# Mutations in a minibinder against a putative metal-dependent phosphohydrolase

The target is a putative metal-dependent phosphohydrolase.

Target sequence: MLARARDISRSTHAGLAPSHDFSHAERVYRLAERIAMAEGADLFIVRMAALLHDIGRAEESKNKDCEDIHEELSVRMAGPILDGLGIQPGKKDAILHAIASHRHRRGGEPCTLEAKCLFDADKLDSLGAVGVARSYLWLGEHGRSVYYPPEQYAGIDPKNNSAEVDSTQREWHIKLKHLKDKMYTETGRRIALERHDRMARIIDEIEKEVMGQY

Starting binder: MSKKKFAEIILMHADEFIDISDNKEHKEEAERMKEVLKKDIDKADDALDILDSLAEKLEKESKDDEEKMDRVHQLKYRIEKILKLRERARAAQ

A model of the two together, with the target as the first chain:
């Protein structure tokens, strides 16, 4: 079952931008598995949910004006896949809940230990050295630069945020450095603290190099 | 950056603080700071320090409101950039 689900997931990620390709799903799978083992979660539910959590990204990217977000699309696609694999209804419902709630958006809060493991694993892929690399992949895909000076942000009217320029430094300061405090599991938080410290150091090094301070 | 432009940026972000905050005392402090700065742009350094302190208090008060916290973190990031601009201006003197 897992091998077939993995092949389906790999296929749905084909041709996606590197920042959201199948390698992301593979990293989330390994993190979710590690967290689940330490927390005593159901490994089958966590592994299956991790493989299927992002399968809706291809359809989302085709529909720029779509009101659906990829976790909702992923749930819709995962249901028939799980049926075709013969997954029992109770396990199916737990897998779908984890997928639906992994972003804490329209799917609501993760309510099961398995959903919490996946949530933490997904957020952890935005942190640490891998998180820095992934952030710059995204920036390159969107025509952004390595660094923007303070003037780029200081004068932006707060009531018109559409003029703000994305950067790894901005994303770190407004969102990512706070993720360690949003983990649901003890294991997820411990890993997040390690990745947080590493990411802070790397971002500091990038700024020093940008300013020519070697 | 001119002293006038620097003051205008501080005033703009003080308005954002006032719009976010539910704390009457802190909003009154921000309004007093704005009035002082409008009358004397040489008070901009003091005004920025007040705004920075108020944003720290706002973050502590907003911990349970996720949408509000998003606005607070964006405000704090812009204040950090304004502080960086002040640091550069001081180093140039």
């Amino acid at each position: 079952m897992l091998a077939r689900a993995r092949d389906i997931s790999r296929s749905t990620h084909a041709g996606l931008a590197p920042s959201h390709d199948f390698s992301h799903a593979e990293r989330v799978y390994r993190l979710a598995e590690r967290i689940a083992m330490a927390e005593g979660a159901d490994l089958f539910i966590v592994r299956m949910a991790a493989l299927l959590h992002d399968i809706g990204r291809a359809e989302e990217s085709k529909n720029k004006d779509c009101e659906d977000i990829h976790e909702e699309l992923s749930v819709r696609m995962a249901g028939p896949i799980l049926d075709g694999l013969g997954i029992q209804p109770g396990k199916k419902d737990a897998i779908l809940h984890a997928i639906a709630s992994h972003r804490h958006r329209r799917g609501g809060e993760p309510c099961t230990l398995e959903a919490k493991c996946l949530f933490d694993a997904d957020k952890l892929d935005s942190l640490g050295a891998v998180g820095v690399a992934r952030s710059y992949l995204w920036l390159g895909e969107h025509g952004r630069s390595v660094y923007y000076p303070p003037e780029q942000y200081a004068g932006i009217d707060p009531k018109n945020n559409s003029a703000e320029v994305d950067s790894t430094q901005r994303e770190w300061h407004i969102k990512l450095k706070h993720l360690k405090d949003k983990m649901y599991t003890e294991t997820g938080r411990r890993i997040a603290l390690e990745r947080h410290d590493r990411m802070a150091r790397i971002i500091d090094e990038i700024e020093k190099e940008v300013m020519g301070q070697y | 950056m001119s002293k006038k432009k620097f003051a205008e940026i501080i005033l703009m972000h003080a308005d954002e603080f006032i719009d976010i905050s539910d704390n009457k005392e802190h909003k009154e402090e921000a309004e007093r700071m704005k009035e002082v700065l409008k009358k004397d742009i040489d008070k901009a350094d003091d005004a920025l320090d007040i705004l920075d302190s108020l944003a720290e208090k706002l973050e502590k008060e907003s911990k349970d409101d996720e949408e509000k916290m998003d606005r607070v973190h964006q405000l704090k990031y812009r204040i950090e950039k304004i502080l960086k601009l002040r640091e550069r201006a001081r180093a140039a003197q």

All structures and binding effects described here are computed, and none has been measured.

Round 1. L85M/R88N alters binder helix 4, where L85 rests against target P150 and E151, and R88 forms a salt bridge with E151. Predicted binding is about the same, so the starting design remains the incumbent. Methionine keeps leucine's contacts and adds target A154, while asparagine only grazes P150. Either the salt bridge contributes little or methionine offsets its loss.

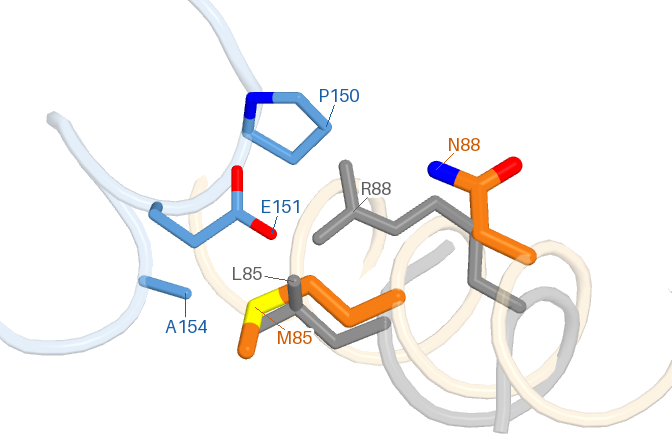
L85M/R88N beside target P150, E151 and A154, with old side chains gray, new ones orange and target residues blue. Throughout, dashed lines are the polar contacts of just the one model drawn; only those that persist from model to model count as bonds in the text.

Round 2. E56K/Q74E replaces a helix 3 glutamate with no lasting target contact and a helix 4 glutamine that brushes target N161, E164, R170 and I174. The variant is predicted to bind much like the incumbent and is set aside. K56 finds no partner. E74 pairs with target R170, but binder R78 loses its salt bridge to target E164, so the changes may cancel.

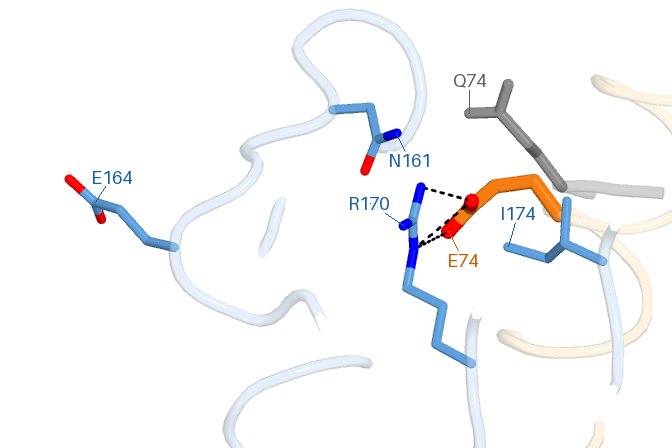
Q74E with target N161, E164, R170 and I174.

Round 3. E80N/L85F changes a glutamate that grazes target H173, along with the leucine against target P150 and E151. The pair is predicted to bind far more weakly and is dropped. No reliable bound arrangement emerges, so contacts cannot show which mutation is responsible.

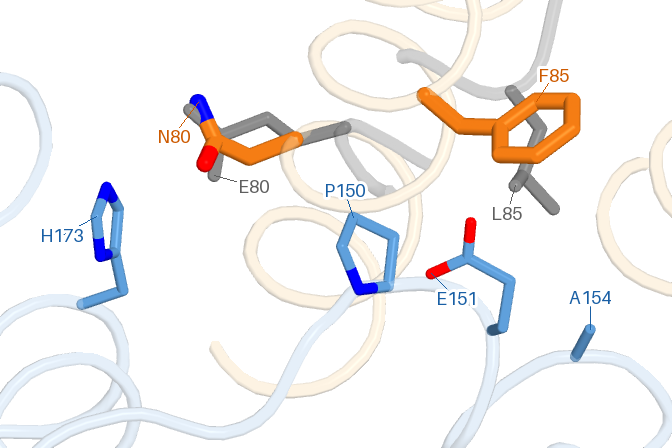
E80N/L85F with target P150, E151, A154 and H173.

Round 4. E59H/E80D exchanges two peripheral glutamates: E59 on helix 3 skims target H178, and E80 skims target H173. Predicted binding is essentially unchanged, and the incumbent stays. Neither new side chain holds a contact, which suggests that the glutamates contribute little.

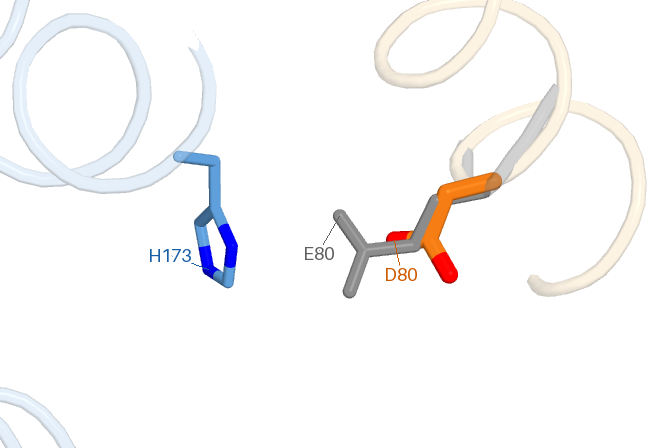
E80D beside target H173.

Round 5. Q74V/Y77S replaces the lightly engaged Q74 and a helix 4 tyrosine that lies against target Y153, Q169, R170, H173 and I174 and hydrogen bonds to the R170 backbone. The variant is predicted to bind far more weakly and is discarded. It cannot be placed on the target with confidence. Serine probably cannot cover the surface that the ring does, although valine may share the blame.

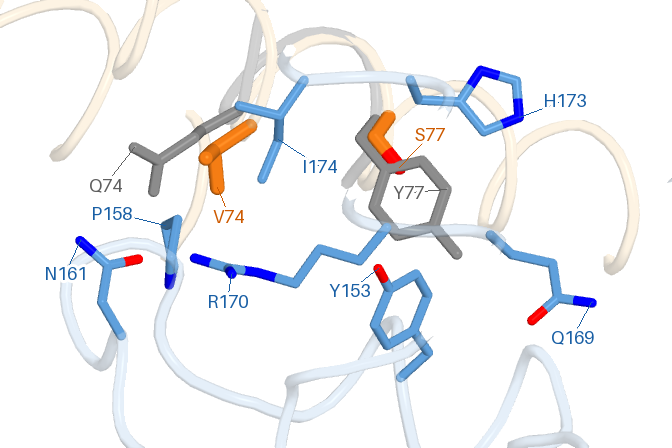
Q74V/Y77S with target Y153, Q169, R170, H173 and I174.

Round 6. E80L puts leucine in place of the glutamate at the edge of target H173. This design is predicted to bind more tightly and becomes the incumbent. Leucine settles against the histidine, probably because a nonpolar side chain can cover the ring without the cost of stripping water from a charge.

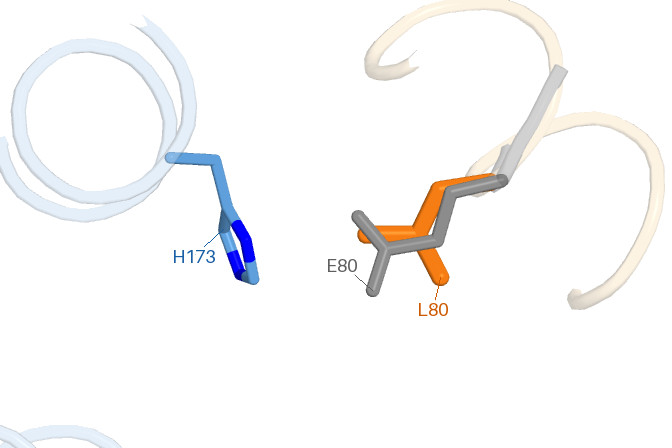
E80L beside target H173.

Round 7. L85Y introduces an aromatic ring where leucine meets target P150 and E151. The variant is predicted to bind more weakly, and leucine stays. Tyrosine still touches E151 but loses P150, and a hydrogen bond from binder H13 to the target A154 backbone also disappears. A large, rigid ring seems to fit beside the proline less well than an aliphatic chain.

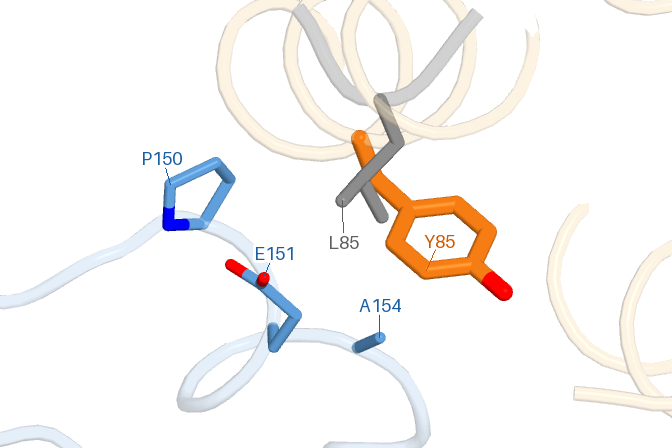
L85Y with target P150, E151 and A154.

Round 8. H13V/R78I changes two binder residues that touch target P158. H13, on helix 1, also hydrogen bonds to the target A154 backbone, and R78, on helix 4, pairs with target E164. The result is predicted to bind more weakly and is not kept. Isoleucine retains P158 and valine just reaches it, but neither can supply the polar interactions, whose loss plausibly explains the decline.

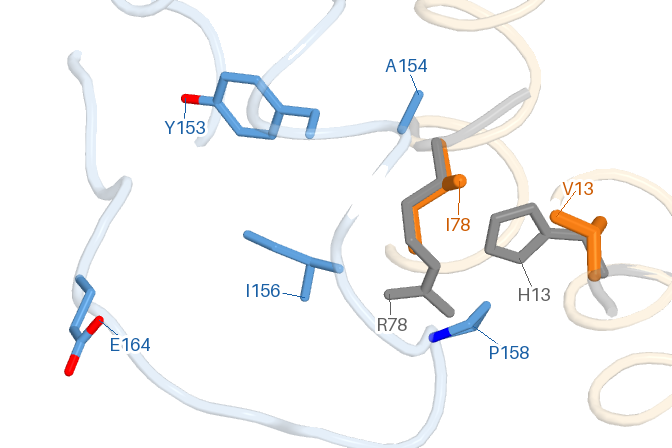
H13V/R78I with target Y153, A154, I156, P158 and E164.

Round 9. H13V alone removes the histidine that contacts target A154 and P158, leaving binder R78 in place. It is predicted to bind more weakly than the incumbent, which stands. Valine makes no persistent contact. This mutation is thus costly by itself, probably because valine has neither histidine's reach nor its hydrogen-bonding nitrogens.

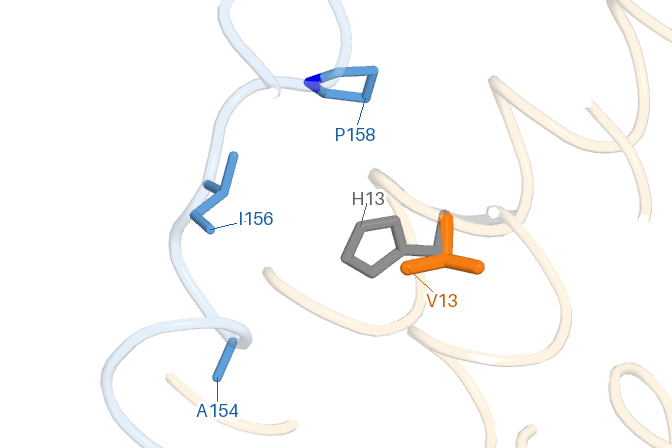
H13V with target A154, I156 and P158.

Round 10. K81A/L85I alters successive turns of helix 4, where K81 lies on target P150 and Y153, and L85 on P150 and E151. The pair is predicted to bind more tightly, and both mutations are carried forward. Alanine keeps lysine's partners and adds target A154, isoleucine keeps leucine's, and binder R78 gains a hydrogen bond to the target Y153 backbone. Removing the long lysine may let the helix sit closer, though the two contributions cannot be separated.

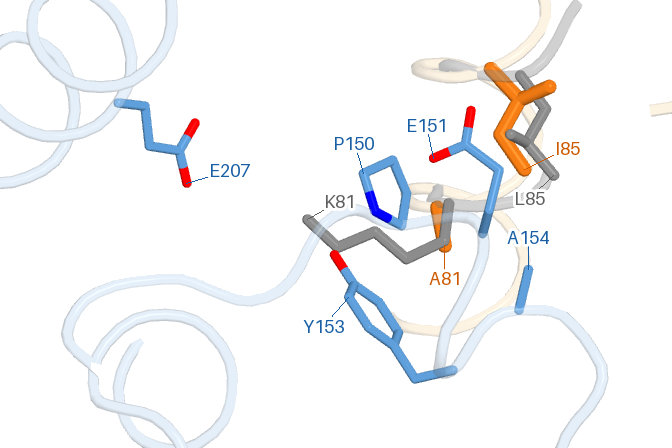
K81A/L85I with target P150, E151, Y153, A154 and E207.

Round 11. R78P/L80P replaces the arginine engaging target Y153, A154 and E164, and the leucine covering target H173. Predicted to bind far more weakly, the variant is rejected. Binder P78 touches only Y153, and P80 has no stable partner. Beyond these losses, proline lacks a backbone amide hydrogen, so two so close together probably distort helix 4.

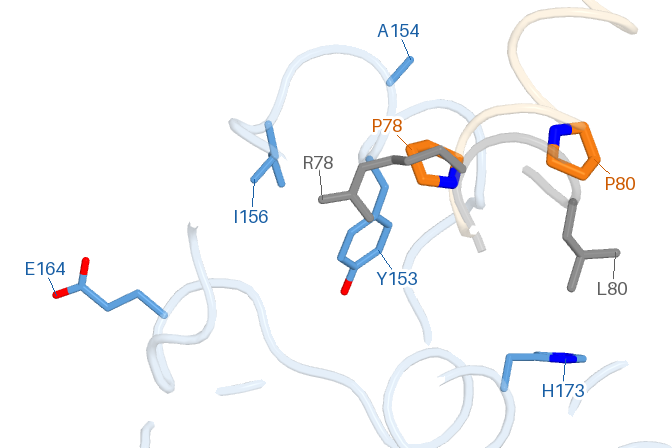
R78P/L80P with target Y153, A154, I156, E164 and H173.

Round 12. A81G/I82L changes the alanine against target P150, Y153 and A154, and the adjacent isoleucine, which now scarcely reaches A154. The design is predicted to bind more tightly and takes over as incumbent. Glycine only brushes alanine's partners, while leucine rests on A154 and binder R78 shifts its packing from A154 to target I156. Less bulk at 81 and a different branching at 82 may together improve the fit, but neither is tested alone.

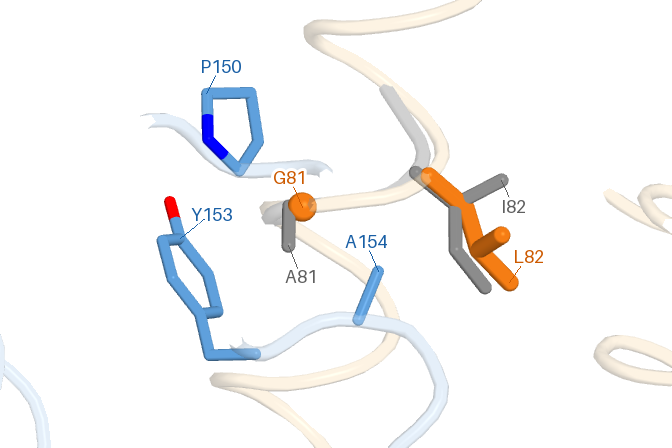
A81G/I82L with target P150, Y153 and A154.

Round 13. M12N/I85H replaces a helix 1 methionine lying along target loop residues G155, D157 and P158, and the isoleucine on target P150 and E151. The variant is predicted to bind far more weakly, so the incumbent holds. Asparagine loses the loop, and histidine only grazes E151. Polar groups apparently substitute poorly for nonpolar packing at one or both sites.

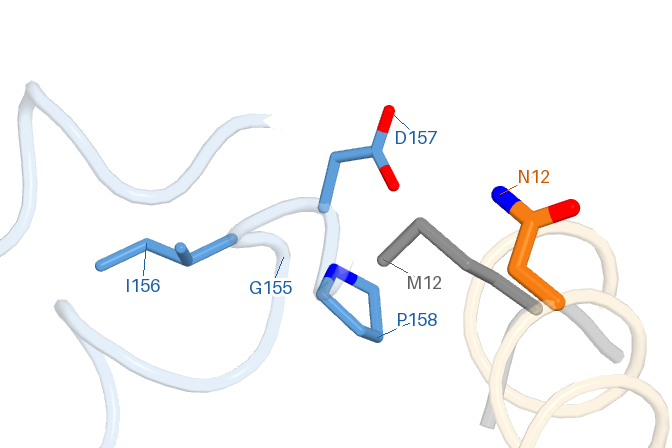
M12N with target G155, I156, D157 and P158.

Round 14. H13I/Y77Q exchanges the histidine bonded to the target A154 backbone and the tyrosine among target Y153, R170, H173 and I174. This combination is predicted to bind far more weakly and is dropped. The binder shifts, I13 has no partner, and binder M12 loses part of its hold on the loop. Q77 hydrogen bonds to target R170 and the backbones of Y153 and A163, but leaves H173 and I174. The new bonds seem insufficient to repay the losses at the two positions.

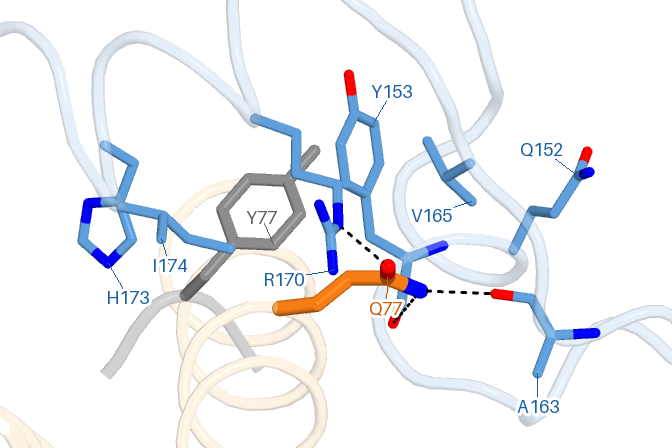
Y77Q with target Y153, A163, V165, R170, H173 and I174.

Round 15. Y77N/R88Q replaces the same tyrosine, together with the arginine that touches target P150 and pairs with E151. The variant is predicted to bind more weakly and is not retained. Asparagine keeps target Y153 and R170 and bonds to the V165 backbone, but gives up H173 and I174. Glutamine trades the salt bridge for a hydrogen bond to target Y147. Since round 1 tolerates the loss of R88, the missing ring is the likelier cause.

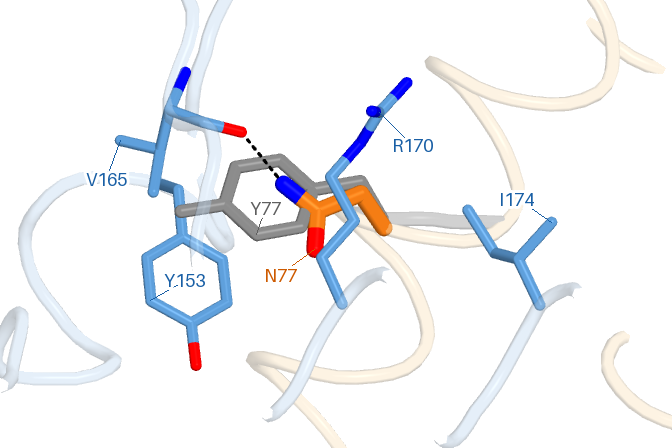
Y77N with target Y153, V165, R170 and I174, the old binder overlaid on the new pose.

Round 16. E59Y/Y77Q puts tyrosine where glutamate skims target H178, and glutamine where tyrosine spans target Y153, R170, H173 and I174. The pair is predicted to bind far more weakly, leaving the incumbent in place. Y59 lies against I174 and H178, and Q77 bonds to target R170 and the V165 backbone. However, salt bridges from binder E66 to target K182 and from binder R78 to target E164 are lost. A ring on helix 3 apparently cannot stand in for the one at 77.

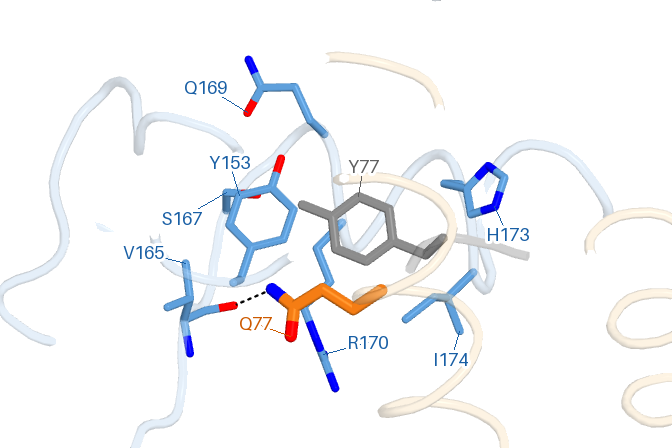
Y77Q with target Y153, V165, R170, H173 and I174.

Round 17. D19E/E66Q lengthens a helix 1 aspartate with no regular partner and neutralizes the helix 4 glutamate paired with target K182. Predicted binding hardly moves, and neither mutation is kept. E19 reaches target K159 to form a salt bridge, while Q66 holds K182 through a hydrogen bond. The changes may balance, or these charge pairs may simply matter little.

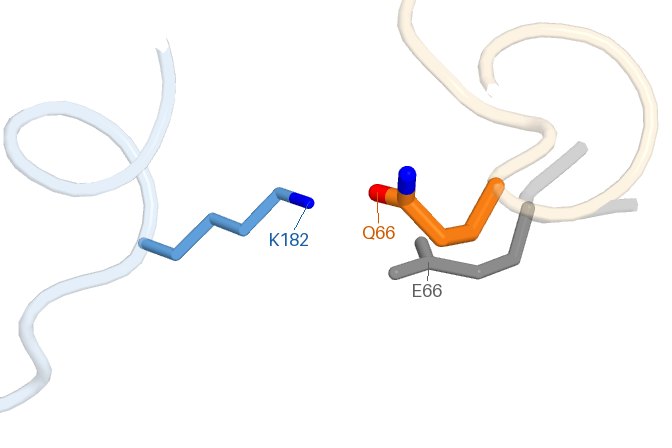
E66Q beside target K182.

Round 18. K84I replaces a helix 4 lysine that rests on target P150 and pairs with target E207. The variant is predicted to bind about as tightly as the incumbent, which stays. Isoleucine keeps P150 but cannot pair with E207, and binder R88 exchanges its salt bridge to target E151 for contact with target M211. Covering the proline may matter more here than charge.

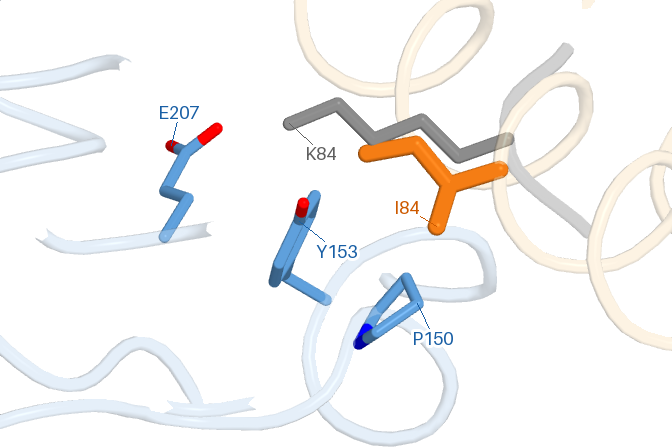
K84I with target P150, Y153 and E207.

The best design overall is the incumbent from round 12. It differs from the start by E80L/K81G/I82L/L85I and is predicted to bind far more tightly.

Final binder: MSKKKFAEIILMHADEFIDISDNKEHKEEAERMKEVLKKDIDKADDALDILDSLAEKLEKESKDDEEKMDRVHQLKYRILGLLKIRERARAAQ

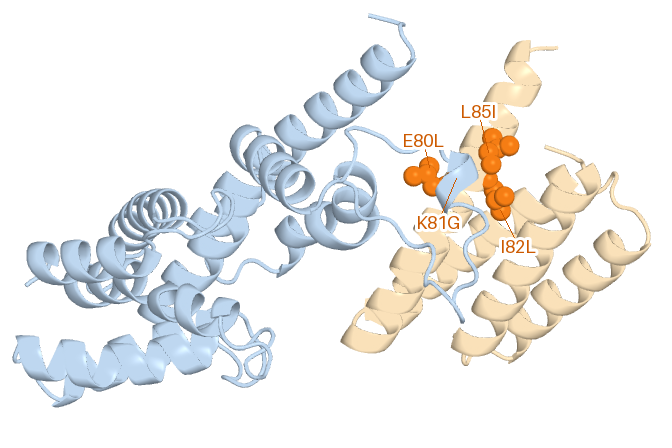
The whole final complex, with the target pale blue, the binder pale orange and side chains that differ from the start as orange spheres.

The predictions favor an interface built around binder Y77, whose ring spans target Y153, R170, H173 and I174. Along the same helix, they favor leucine at 80 against target H173, and a very small residue at 81 combined with aliphatic side chains at 82 and 85, facing target A154 and P150 respectively. On helix 1, they favor H13 for its hydrogen bond to the target A154 backbone. Nonpolar M12 along the target loop and R78 paired with target E164 also appear worth keeping, although neither is varied alone.

The salt bridges made by binder positions 66, 84 and 88 look negotiable, and variants with new ones at 19 or 74 show no predicted gain. The changes to avoid, according to the predictions, are smaller polar residues at 77, aromatic rings at 85, branched nonpolar residues at 13 and prolines within helix 4.